# A nanobody interface on a helical DUF6483 protein

## The starting design

The starting design is a nanobody (VHH) of 118 residues that lies against a largely helical surface of its target, a DUF6483 family protein from Eubacteriales, possibly represented here by a single domain. All structures and binding outcomes described below are computed rather than measured.

Target sequence: MGLFYKQKQDKFLDFESLSGDDMIYIVLKKLVAEGKFNEGENFLFEEAKKNITPRVFNIGTWFYETLNEKEDEELLKANFTREEIEDGLKDFKKIFKAMNK

Starting nanobody: EVQLQASGGGLVQPGGSLRLSCAASGIISRINFMSWYRQAPGKQREVVATINNFGNTLYQDSVEGRFTISRDMAKNTVYLQMNSLKPEDTAVYFCNAGIFLDIPIDYWGQGTQVTVSS

This is the structural model for those sequences.
Amino acid sequence: MGLFYKQKQDKFLDFESLSGDDMIYIVLKKLVAEGKFNEGENFLFEEAKKNITPRVFNIGTWFYETLNEKEDEELLKANFTREEIEDGLKDFKKIFKAMNK
Amino acid sequence: EVQLQASGGGLVQPGGSLRLSCAASGIISRINFMSWYRQAPGKQREVVATINNFGNTLYQDSVEGRFTISRDMAKNTVYLQMNSLKPEDTAVYFCNAGIFLDIPIDYWGQGTQVTVSS
């Protein structure tokens, strides 16, 4: 979903022009589609500590907002909860206090 | 292609206010987030604030509580409202637009000078 318009996710990627931050989004999309929310969260935190940038911040907030749109049943199947979404987003944002340096 | 046009810089006294604007044009439906950066003389460019399509924002600690990033969907424009300006805020301010997964590069606008001086 784009900043000013809703965005369709139907383009194929040119891997030769991708940055490391773009690979984070690709991996997270795959893990979310597979119902592997805890694995996605772990990957996000590991990568965010390496790449403290606005792009990674916005990918991470996209991750949590996307999970928050899921039904309770889907979250439960993945051993994930609404509380983990709230707590995870809070902890994720703490990583980005270092951007001030 | 995305084009960004930053405006609204100027000379103000300490404690004053300015509002920067960054108007986006071109293929703007792909933009996922926008950010303001600044670069003071002799310093590296630094992030000031960012906003995404969910309304999530992040601010540099030195500006939090004084600056507000916001968007106007109808005008395809992102703003930086800068209140309680300090001499330390003197810099060239740049806007930036980011796209997930389609193009690995950010788009940059031209800088706009902000000078805070007595």
């Amino acid at each position: 979903m784009g900043l000013f318009y809703k965005q369709k996710q139907d383009k194929f990627l040119d891997f030769e022009s991708l940055s490391g931050d773009d690979m984070i989004y690709i991996v997270l999309k795959k893990l979310v589609a597979e119902g592997k929310f805890n694995e996605g969260e772990n990957f996000l935190f590991e990568e965010a500590k390496k790449n403290i940038t606005p792009r990674v911040f916005n990918i991470g907030t996209w991750f949590y907002e996307t999970l928050n749109e899921k039904e309770d049943e889907e979250l439960l199947k993945a051993n994930f909860t609404r509380e983990e979404i709230e707590d995870g987003l809070k902890d994720f944002k703490k990583i980005f206090k270092a951007m001030n340096k | 292609e995305v084009q960004l046009q930053a405006s609204g810089g100027g000379l103000v006294q300490p404690g004053g206010s300015l509002r920067l604007s960054c108007a986006a044009s071109g293929i703007i439906s792909r933009i996922n987030f926008m950010s303001w950066y600044r670069q003071a003389p002799g310093k590296q460019r630094e992030v000031v604030a960012t906003i995404n399509n969910f309304g999530n924002t992040l601010y540099q600690d030195s500006v939090e509580g004084r600056f507000t990033i916001s968007r106007d969907m109808a005008k395809n424009t992102v703003y930086l409202q800068m209140n309680s300006l300090k001499p330390e805020d003197t810099a060239v301010y740049f806007c930036n637009a980011g796209i997930f997964l389609d193009i690995p590069i950010d788009y940059w606008g031209q800088g706009t000078q902000v000078t805070v001086s007595s």

Residues are numbered sequentially along each chain, not by an antibody scheme. In CDR1, Phe33 rests on target Pro54, Arg55 and Asn58. CDR2 follows the same helix: Thr50 and Asn52 hydrogen-bond to target Asn58, Phe54 lies against target Trp62 and Glu65, and Leu58 covers target Phe57, Phe96 and Met99. In CDR3, Phe100 sits among target Tyr25, Asn58, Ile59 and Trp62, while Asp106 forms a salt bridge with target Arg55.

Each round applies a set of edits to the best design so far, called the reference, and is judged against it.

## The CDR loops along the helical face

Round 1 introduces Phe33Glu in CDR1 and Asn53Tyr in CDR2, which leave predicted affinity about as it is. Glu33 gives up the ring's packing on target Pro54 and Arg55 but gains a salt bridge to Arg55 and a hydrogen bond to Asn58. Tyr53 only grazes target Glu69, and the pose shifts. Polar contacts may compensate for the lost packing. The starting design remains the reference.

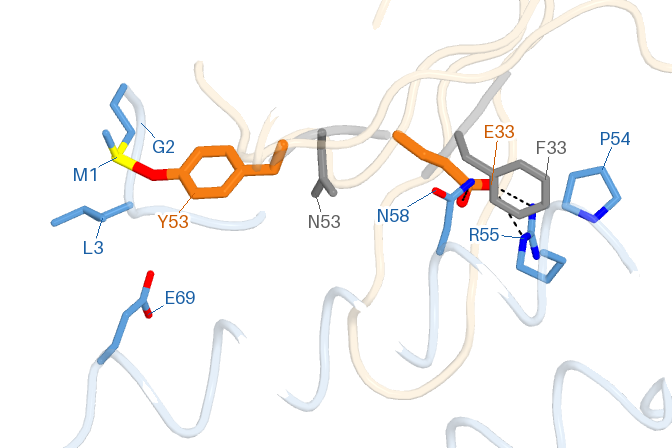
Phe33Glu and Asn53Tyr near target Pro54, Arg55, Asn58 and Glu69, with old side chains in gray, new ones in orange and target residues in blue. Here and below, any dashes link polar atoms that lie close in one sampled model; the text counts only contacts that most of the models share.

Round 2 pairs Thr50Pro with Phe100Met, and the mutant is classed as strongly affinity-reducing in the prediction. No reliable pose emerges. Proline cannot supply the hydroxyl that Thr50 offers target Asn58, and flexible methionine may poorly replace a flat ring between target Tyr25 and Trp62. Either edit could be responsible.

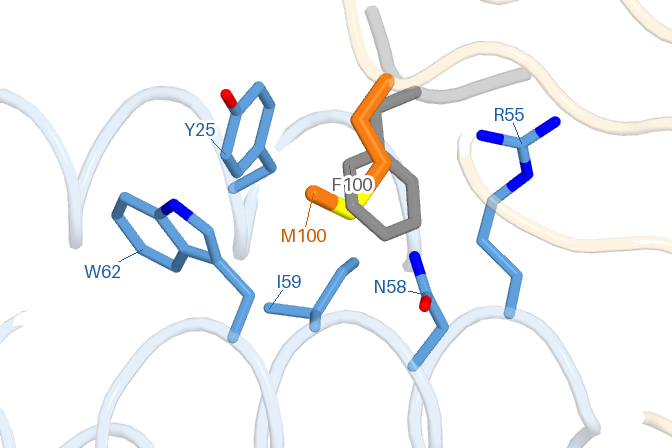
Phe100Met among target Tyr25, Arg55, Asn58, Ile59 and Trp62.

In round 3, Tyr59Glu in CDR2 and Gly98Asp in CDR3 render the binder less potent at binding in the model. The original residues only brush target Asn100 and Arg55, respectively, and the variant cannot be placed with confidence. Such faint contacts explain little; the new acids may instead disturb the nanobody's own structure.

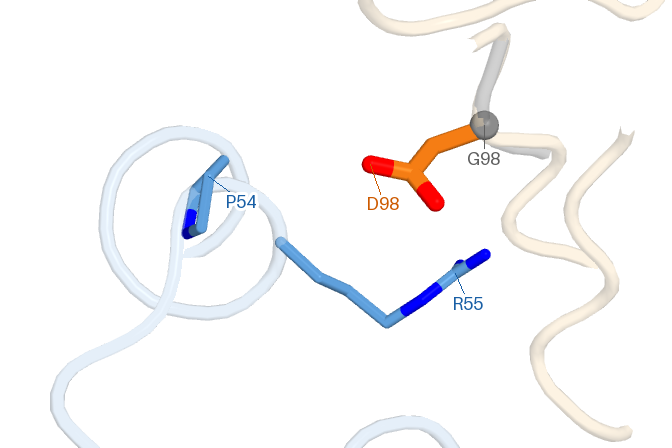
Gly98Asp near target Pro54 and Arg55, with the variant laid onto the earlier pose.

For round 4, which combines Phe33Tyr, Phe54His and Pro104Ile, the predicted binding outlook is positive. The pose shifts, leaving Tyr33 on target Asn58 and His54 on target Glu65. Where Pro104 lay along target Ser17, Leu18 and Ser19, Ile104 now packs against Tyr25, Arg55 and Ile59. A branched hydrocarbon plausibly suits this largely nonpolar patch, although its contribution is not isolated. All three edits enter the reference.

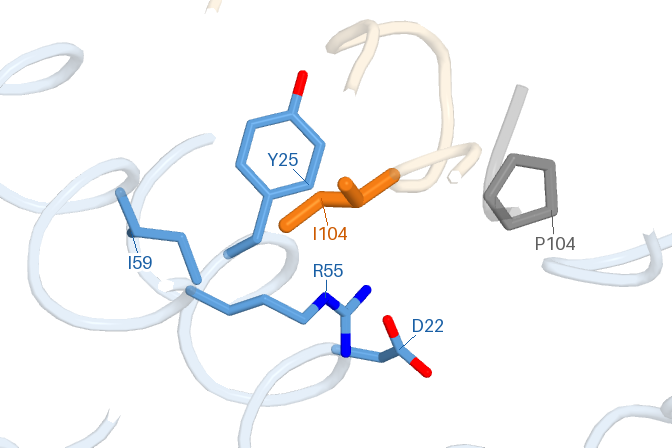
Pro104Ile beside target Asp22, Tyr25, Arg55 and Ile59, with the old binder laid onto the new pose.

## CDR2 and the surface around target Thr61

Round 5 brings Asn56Arg, Phe100Tyr and Ile105Val, which are expected to leave the binder holding the target far less tightly. The model finds no dependable pose. Asn56 had fitted against target Phe57 and Thr61 while hydrogen-bonding to Lys93, so arginine would bring bulk and positive charge beside a lysine. Tyr100 adds a hydroxyl that its surroundings may not accommodate, whereas Ile105 had no stable contact to lose.

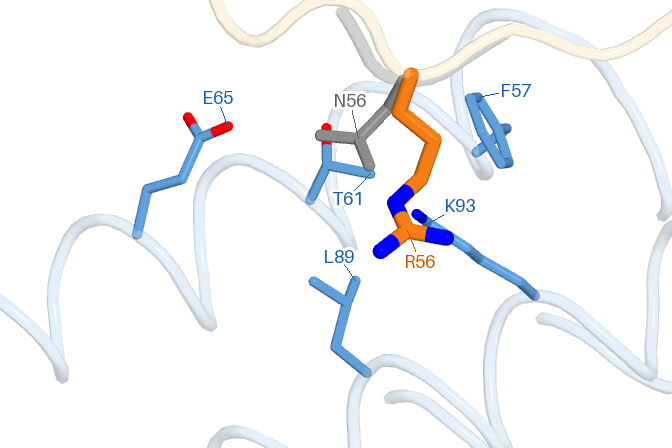
Asn56Arg near target Phe57, Thr61, Glu65, Leu89 and Lys93, with the variant laid onto the earlier pose.

The CDR2 edits of round 6, Asn52Asp and Thr57Ile, improve predicted affinity. Asp52 keeps the hydrogen bond to target Thr61 but drops the one to Glu65, which now bonds to binder Asn56. Ile57, like the threonine before it, scarcely reaches target Phe57. The rearranged hydrogen bonds may help, but the contacts offer no clear explanation. Both edits are carried forward.

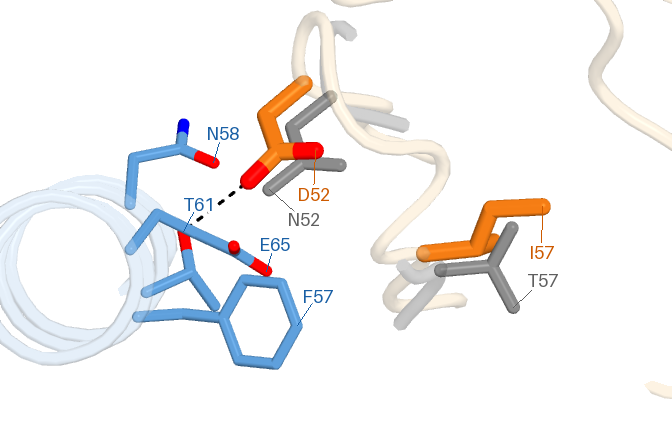
Asn52Asp and Thr57Ile near target Phe57, Asn58, Thr61 and Glu65.

Round 7 tests Tyr33Gln, Asn56Thr and Asp102Glu, a combination computed to be strongly affinity-reducing. It yields no credible pose. At stake are the packing of Tyr33 on target Asn58, the hydrogen bonds from Asn56 to target Glu65 and Lys93, and the salt bridge from Asp102 to target Lys29. Threonine may be unable to span the partners of the asparagine amide, though the blame cannot be apportioned.

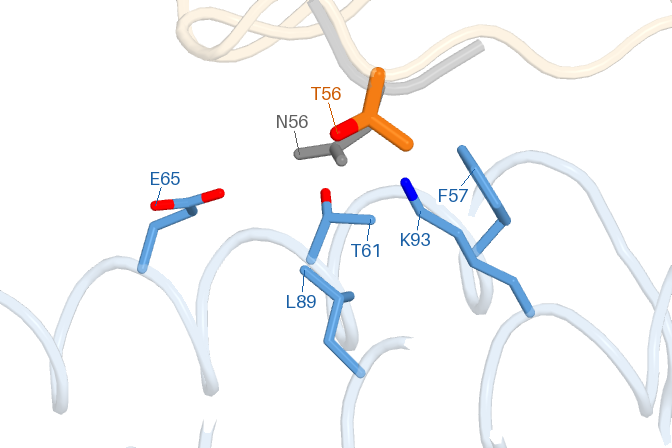
Asn56Thr near target Phe57, Thr61, Glu65, Leu89 and Lys93, with the variant laid onto the earlier pose.

## CDR3 and the surface around target Tyr25

In round 8, Ile28Val, Leu101Gly and Ile103Thr make the binder neither more nor less potent in the prediction. CDR1 position 28 has no lasting target contact in either form. Gly101 preserves the hydrogen bonds to target Tyr25 and Lys29, understandably, since they come from the backbone. Thr103 leaves target Leu18 and just touches Tyr25, and binder Asp102 loses its salt bridge. The reference is unchanged.

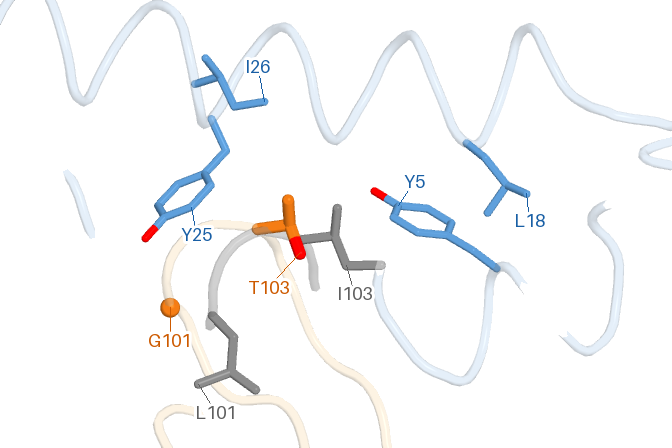
Leu101Gly and Ile103Thr near target Tyr5, Leu18, Tyr25 and Ile26.

With Leu58Lys and Ile104Glu in round 9, the predicted outlook is strongly negative, and no convincing pose is found. Leu58 had covered target Phe57 and Phe96, and Ile104 had packed on target Tyr25, Arg55 and Ile59. Both edits put charge where hydrocarbon met the target. The cost of stripping water from those charges probably outweighs any attraction between Glu104 and Arg55.

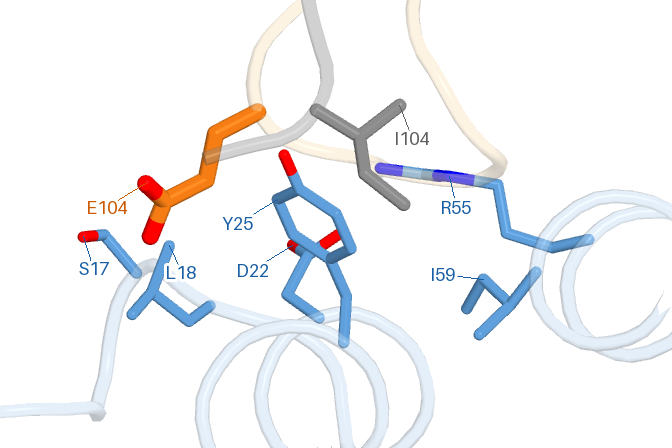
Ile104Glu near target Ser17, Leu18, Asp22, Tyr25, Arg55 and Ile59, with the variant laid onto the earlier pose.

Round 10 joins Arg30Pro in CDR1 to Ile103Thr, and the binder is predicted to bind more tightly. Neither residue at position 30 engages the target steadily. Thr103 trades packing on target Leu18 for glancing contacts with Leu13, Leu18, Tyr25 and Ile26, and Asp102 again loses its salt bridge. These contacts do not account for the gain. Since Ile103Thr also appeared in neutral round 8, proline may be helping by stiffening CDR1, but that is conjecture. The pair joins the reference.

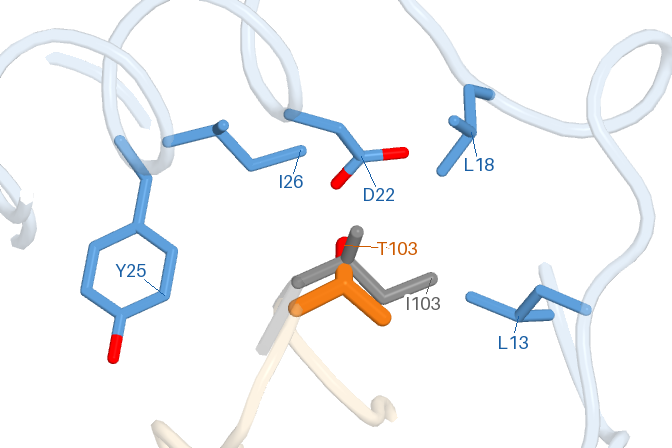
Ile103Thr near target Leu13, Leu18, Asp22, Tyr25 and Ile26, with the old binder laid onto the new pose.

Round 11 restores three starting residues through Asp52Asn, His54Phe and Ile104Pro, greatly weakening predicted affinity. Asn52 adds a hydrogen bond to target Asn58, and Phe54 still rests on target Glu65, but binder Asn56 loses its bond to that glutamate. Pro104 picks up target Asp22 and a backbone bond to Arg55 while losing Ile59. The new bonds evidently do not compensate, which supports the earlier edits as a group.

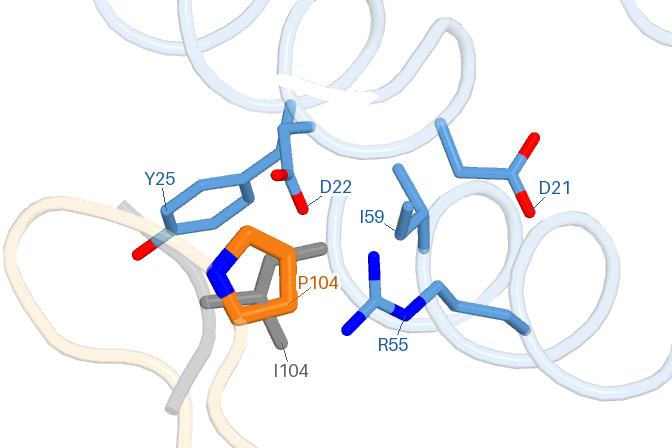
Ile104Pro beside target Asp21, Asp22, Tyr25, Arg55 and Ile59.

The round 12 mutant, Tyr33Phe with Leu101Gly, is classed as affinity-neutral in the model. Despite a shift in pose, Phe33 still packs on target Asn58 and Gly101 keeps the backbone bonds to target Tyr25 and Lys29. Neither the tyrosine hydroxyl nor the leucine side chain appears essential. The reference stays as it is.

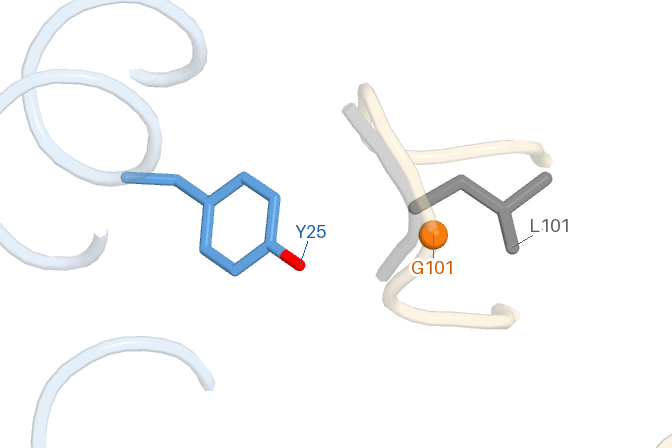
Leu101Gly beside target Tyr25.

## Contacts around target Asn58, Glu65 and Lys29

In round 13, Asp52Gln, Leu58Ser and Phe100Leu render the binder far less potent by prediction, with no trustworthy pose. Glutamine is longer than the aspartate that bonded to target Thr61. Serine offers little to cover target Phe57 and Phe96, and leucine lacks the broad face that Phe100 presented among target Tyr25, Ile59 and Trp62. Lost nonpolar packing is a plausible cause, though not a separable one.

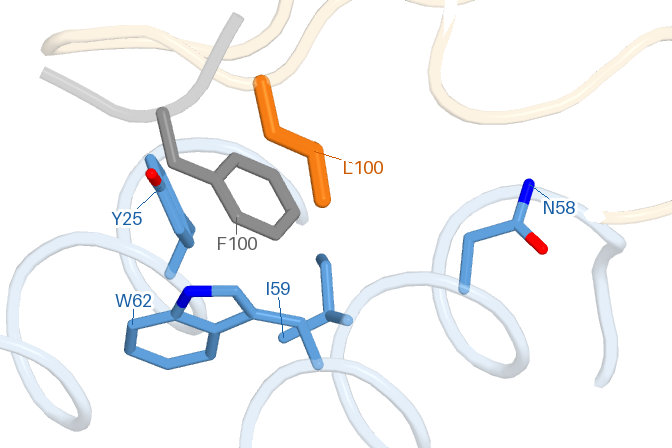
Phe100Leu among target Tyr25, Asn58, Ile59 and Trp62.

For Asp52Ser and Asp102Gln in round 14, the computed outlook is negative. Ser52 only skims target Asn58 and Thr61, without the aspartate's hydrogen bond, and binder Asn56 again loses target Glu65. Gln102 retains the backbone bond to target Lys29. The contact losses thus lie in CDR2, suggesting that serine is too short to sustain the polar network.

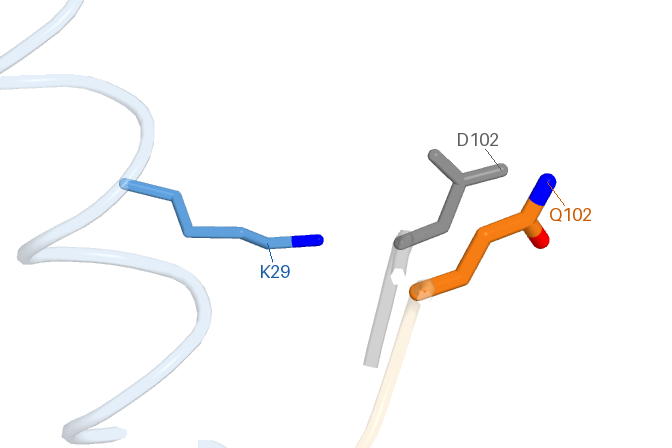
Asp102Gln beside target Lys29.

Round 15 makes Tyr33His, His54Lys and Asp102Glu, which are expected to loosen binding. Locally the edits look reasonable: His33 adds a hydrogen bond to target Asn58, Lys54 packs on target Glu65, and Glu102 forms a salt bridge with target Lys29. However, the pose shifts and the bond from binder Asn56 to Glu65 disappears, which may matter more than the added polar contacts.

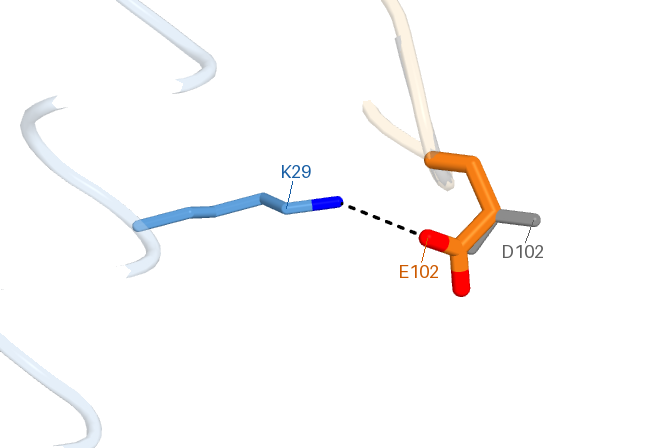
Asp102Glu beside target Lys29.

The round 16 edits, Asn56Asp, Phe100Arg and Ile105Phe, sharply weaken predicted affinity. Asp56 forms a salt bridge with target Lys93 but loses Thr61 and Glu65, as might be expected of an acid facing another acid. Arg100 holds none of the phenylalanine's contacts, and Phe105 makes no steady contact. The pose moves, breaking the bonds from binder Thr50 to target Asn58 and from binder Leu101 to target Tyr25.

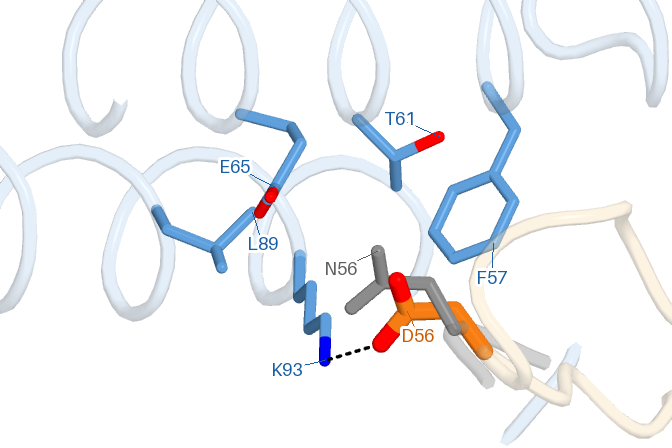
Asn56Asp near target Phe57, Thr61, Glu65, Leu89 and Lys93.

Round 17 combines Thr50Tyr, Asp102Thr and Tyr107Gln, and is predicted to be strongly affinity-reducing. Tyr50 keeps the hydrogen bond to target Asn58 and extends its packing to Pro54, but the pose shifts and binder Asn56 loses contacts with target Thr61, Glu65 and Lys93. The larger ring may lever CDR2 out of place. Thr102 also loses the backbone bond to target Lys29, while position 107 stays clear of the target.

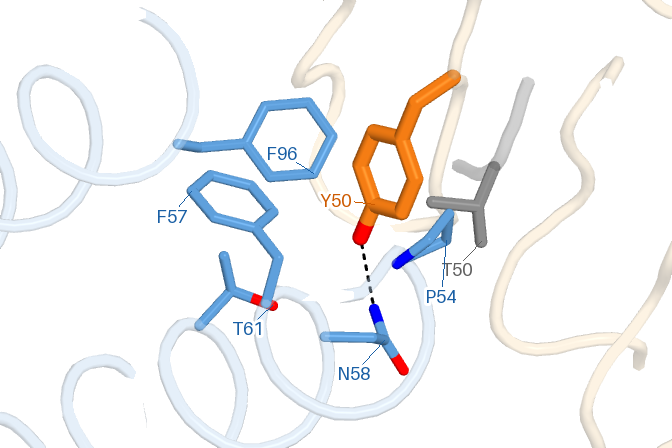
Thr50Tyr among target Pro54, Phe57, Asn58, Thr61 and Phe96.

In round 18, Tyr33Gly and Thr103Asp are modelled to leave the binder attached far less tightly. Gly33 has no side chain to lay on target Asn58 and may also make CDR1 more mobile. Asp103 retains only a faint contact with target Tyr25, and its charge may be unwelcome near target Leu18, Ile26 and the acidic Asp22.

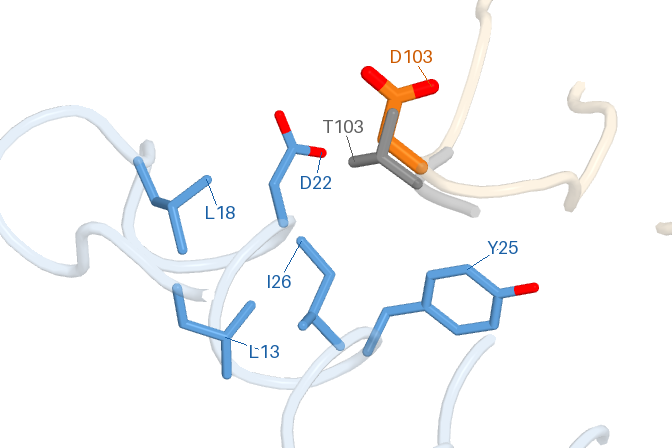
Thr103Asp near target Leu13, Leu18, Asp22, Tyr25 and Ile26.

## The resulting interface

The best design is the reference from round 10, carrying Arg30Pro, Phe33Tyr, Asn52Asp, Phe54His, Thr57Ile, Ile103Thr and Pro104Ile. Its interface is modelled with confidence, and its predicted binding is far better than that of the starting design.

Final nanobody: EVQLQASGGGLVQPGGSLRLSCAASGIISPINYMSWYRQAPGKQREVVATIDNHGNILYQDSVEGRFTISRDMAKNTVYLQMNSLKPEDTAVYFCNAGIFLDTIIDYWGQGTQVTVSS

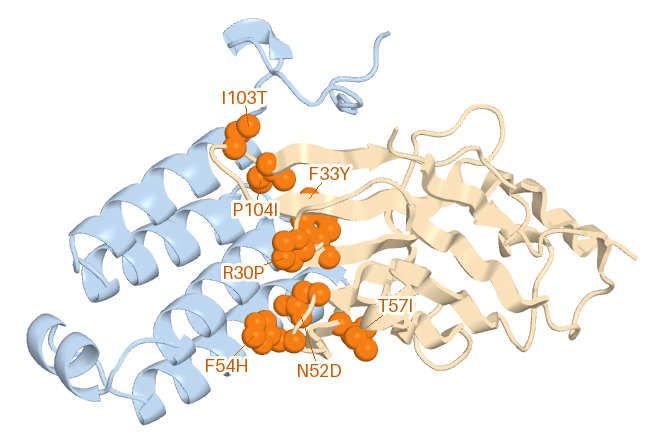
The final complex, with the target in pale blue, the binder in pale orange and side chains that differ from the start as orange spheres.

Because edits always came in groups, preferences at single positions remain inferences. The predictions favor nonpolar side chains at three binder positions: Phe100 among target Tyr25, Asn58, Ile59 and Trp62; Ile104 against target Tyr25, Arg55 and Ile59; and Leu58 over target Phe57 and Phe96. In CDR2 they favor compact polar residues, with Thr50 bonding to target Asn58, Asp52 to Thr61, and Asn56 to Glu65 and Lys93, alongside His54 resting on Glu65.

Position 33 accepts tyrosine or phenylalanine against target Asn58, and glutamate was tolerated in the starting design. Positions 101 and 102 contribute mainly through the backbone, so the side chain at 101 appears dispensable and a salt bridge from 102 unnecessary. Salt bridges from Asp106 to target Arg55 and from framework Glu64 to target Lys97 complete the modelled interface, though neither residue was varied.

The predictions disfavor replacing Phe100 or Asn56, placing charge at 58, 103 or 104, putting proline or a bulky ring at 50, and removing the side chain at 33. Above all, they favor preserving the nonpolar packing and the CDR2 hydrogen bonds together over gaining an isolated new contact.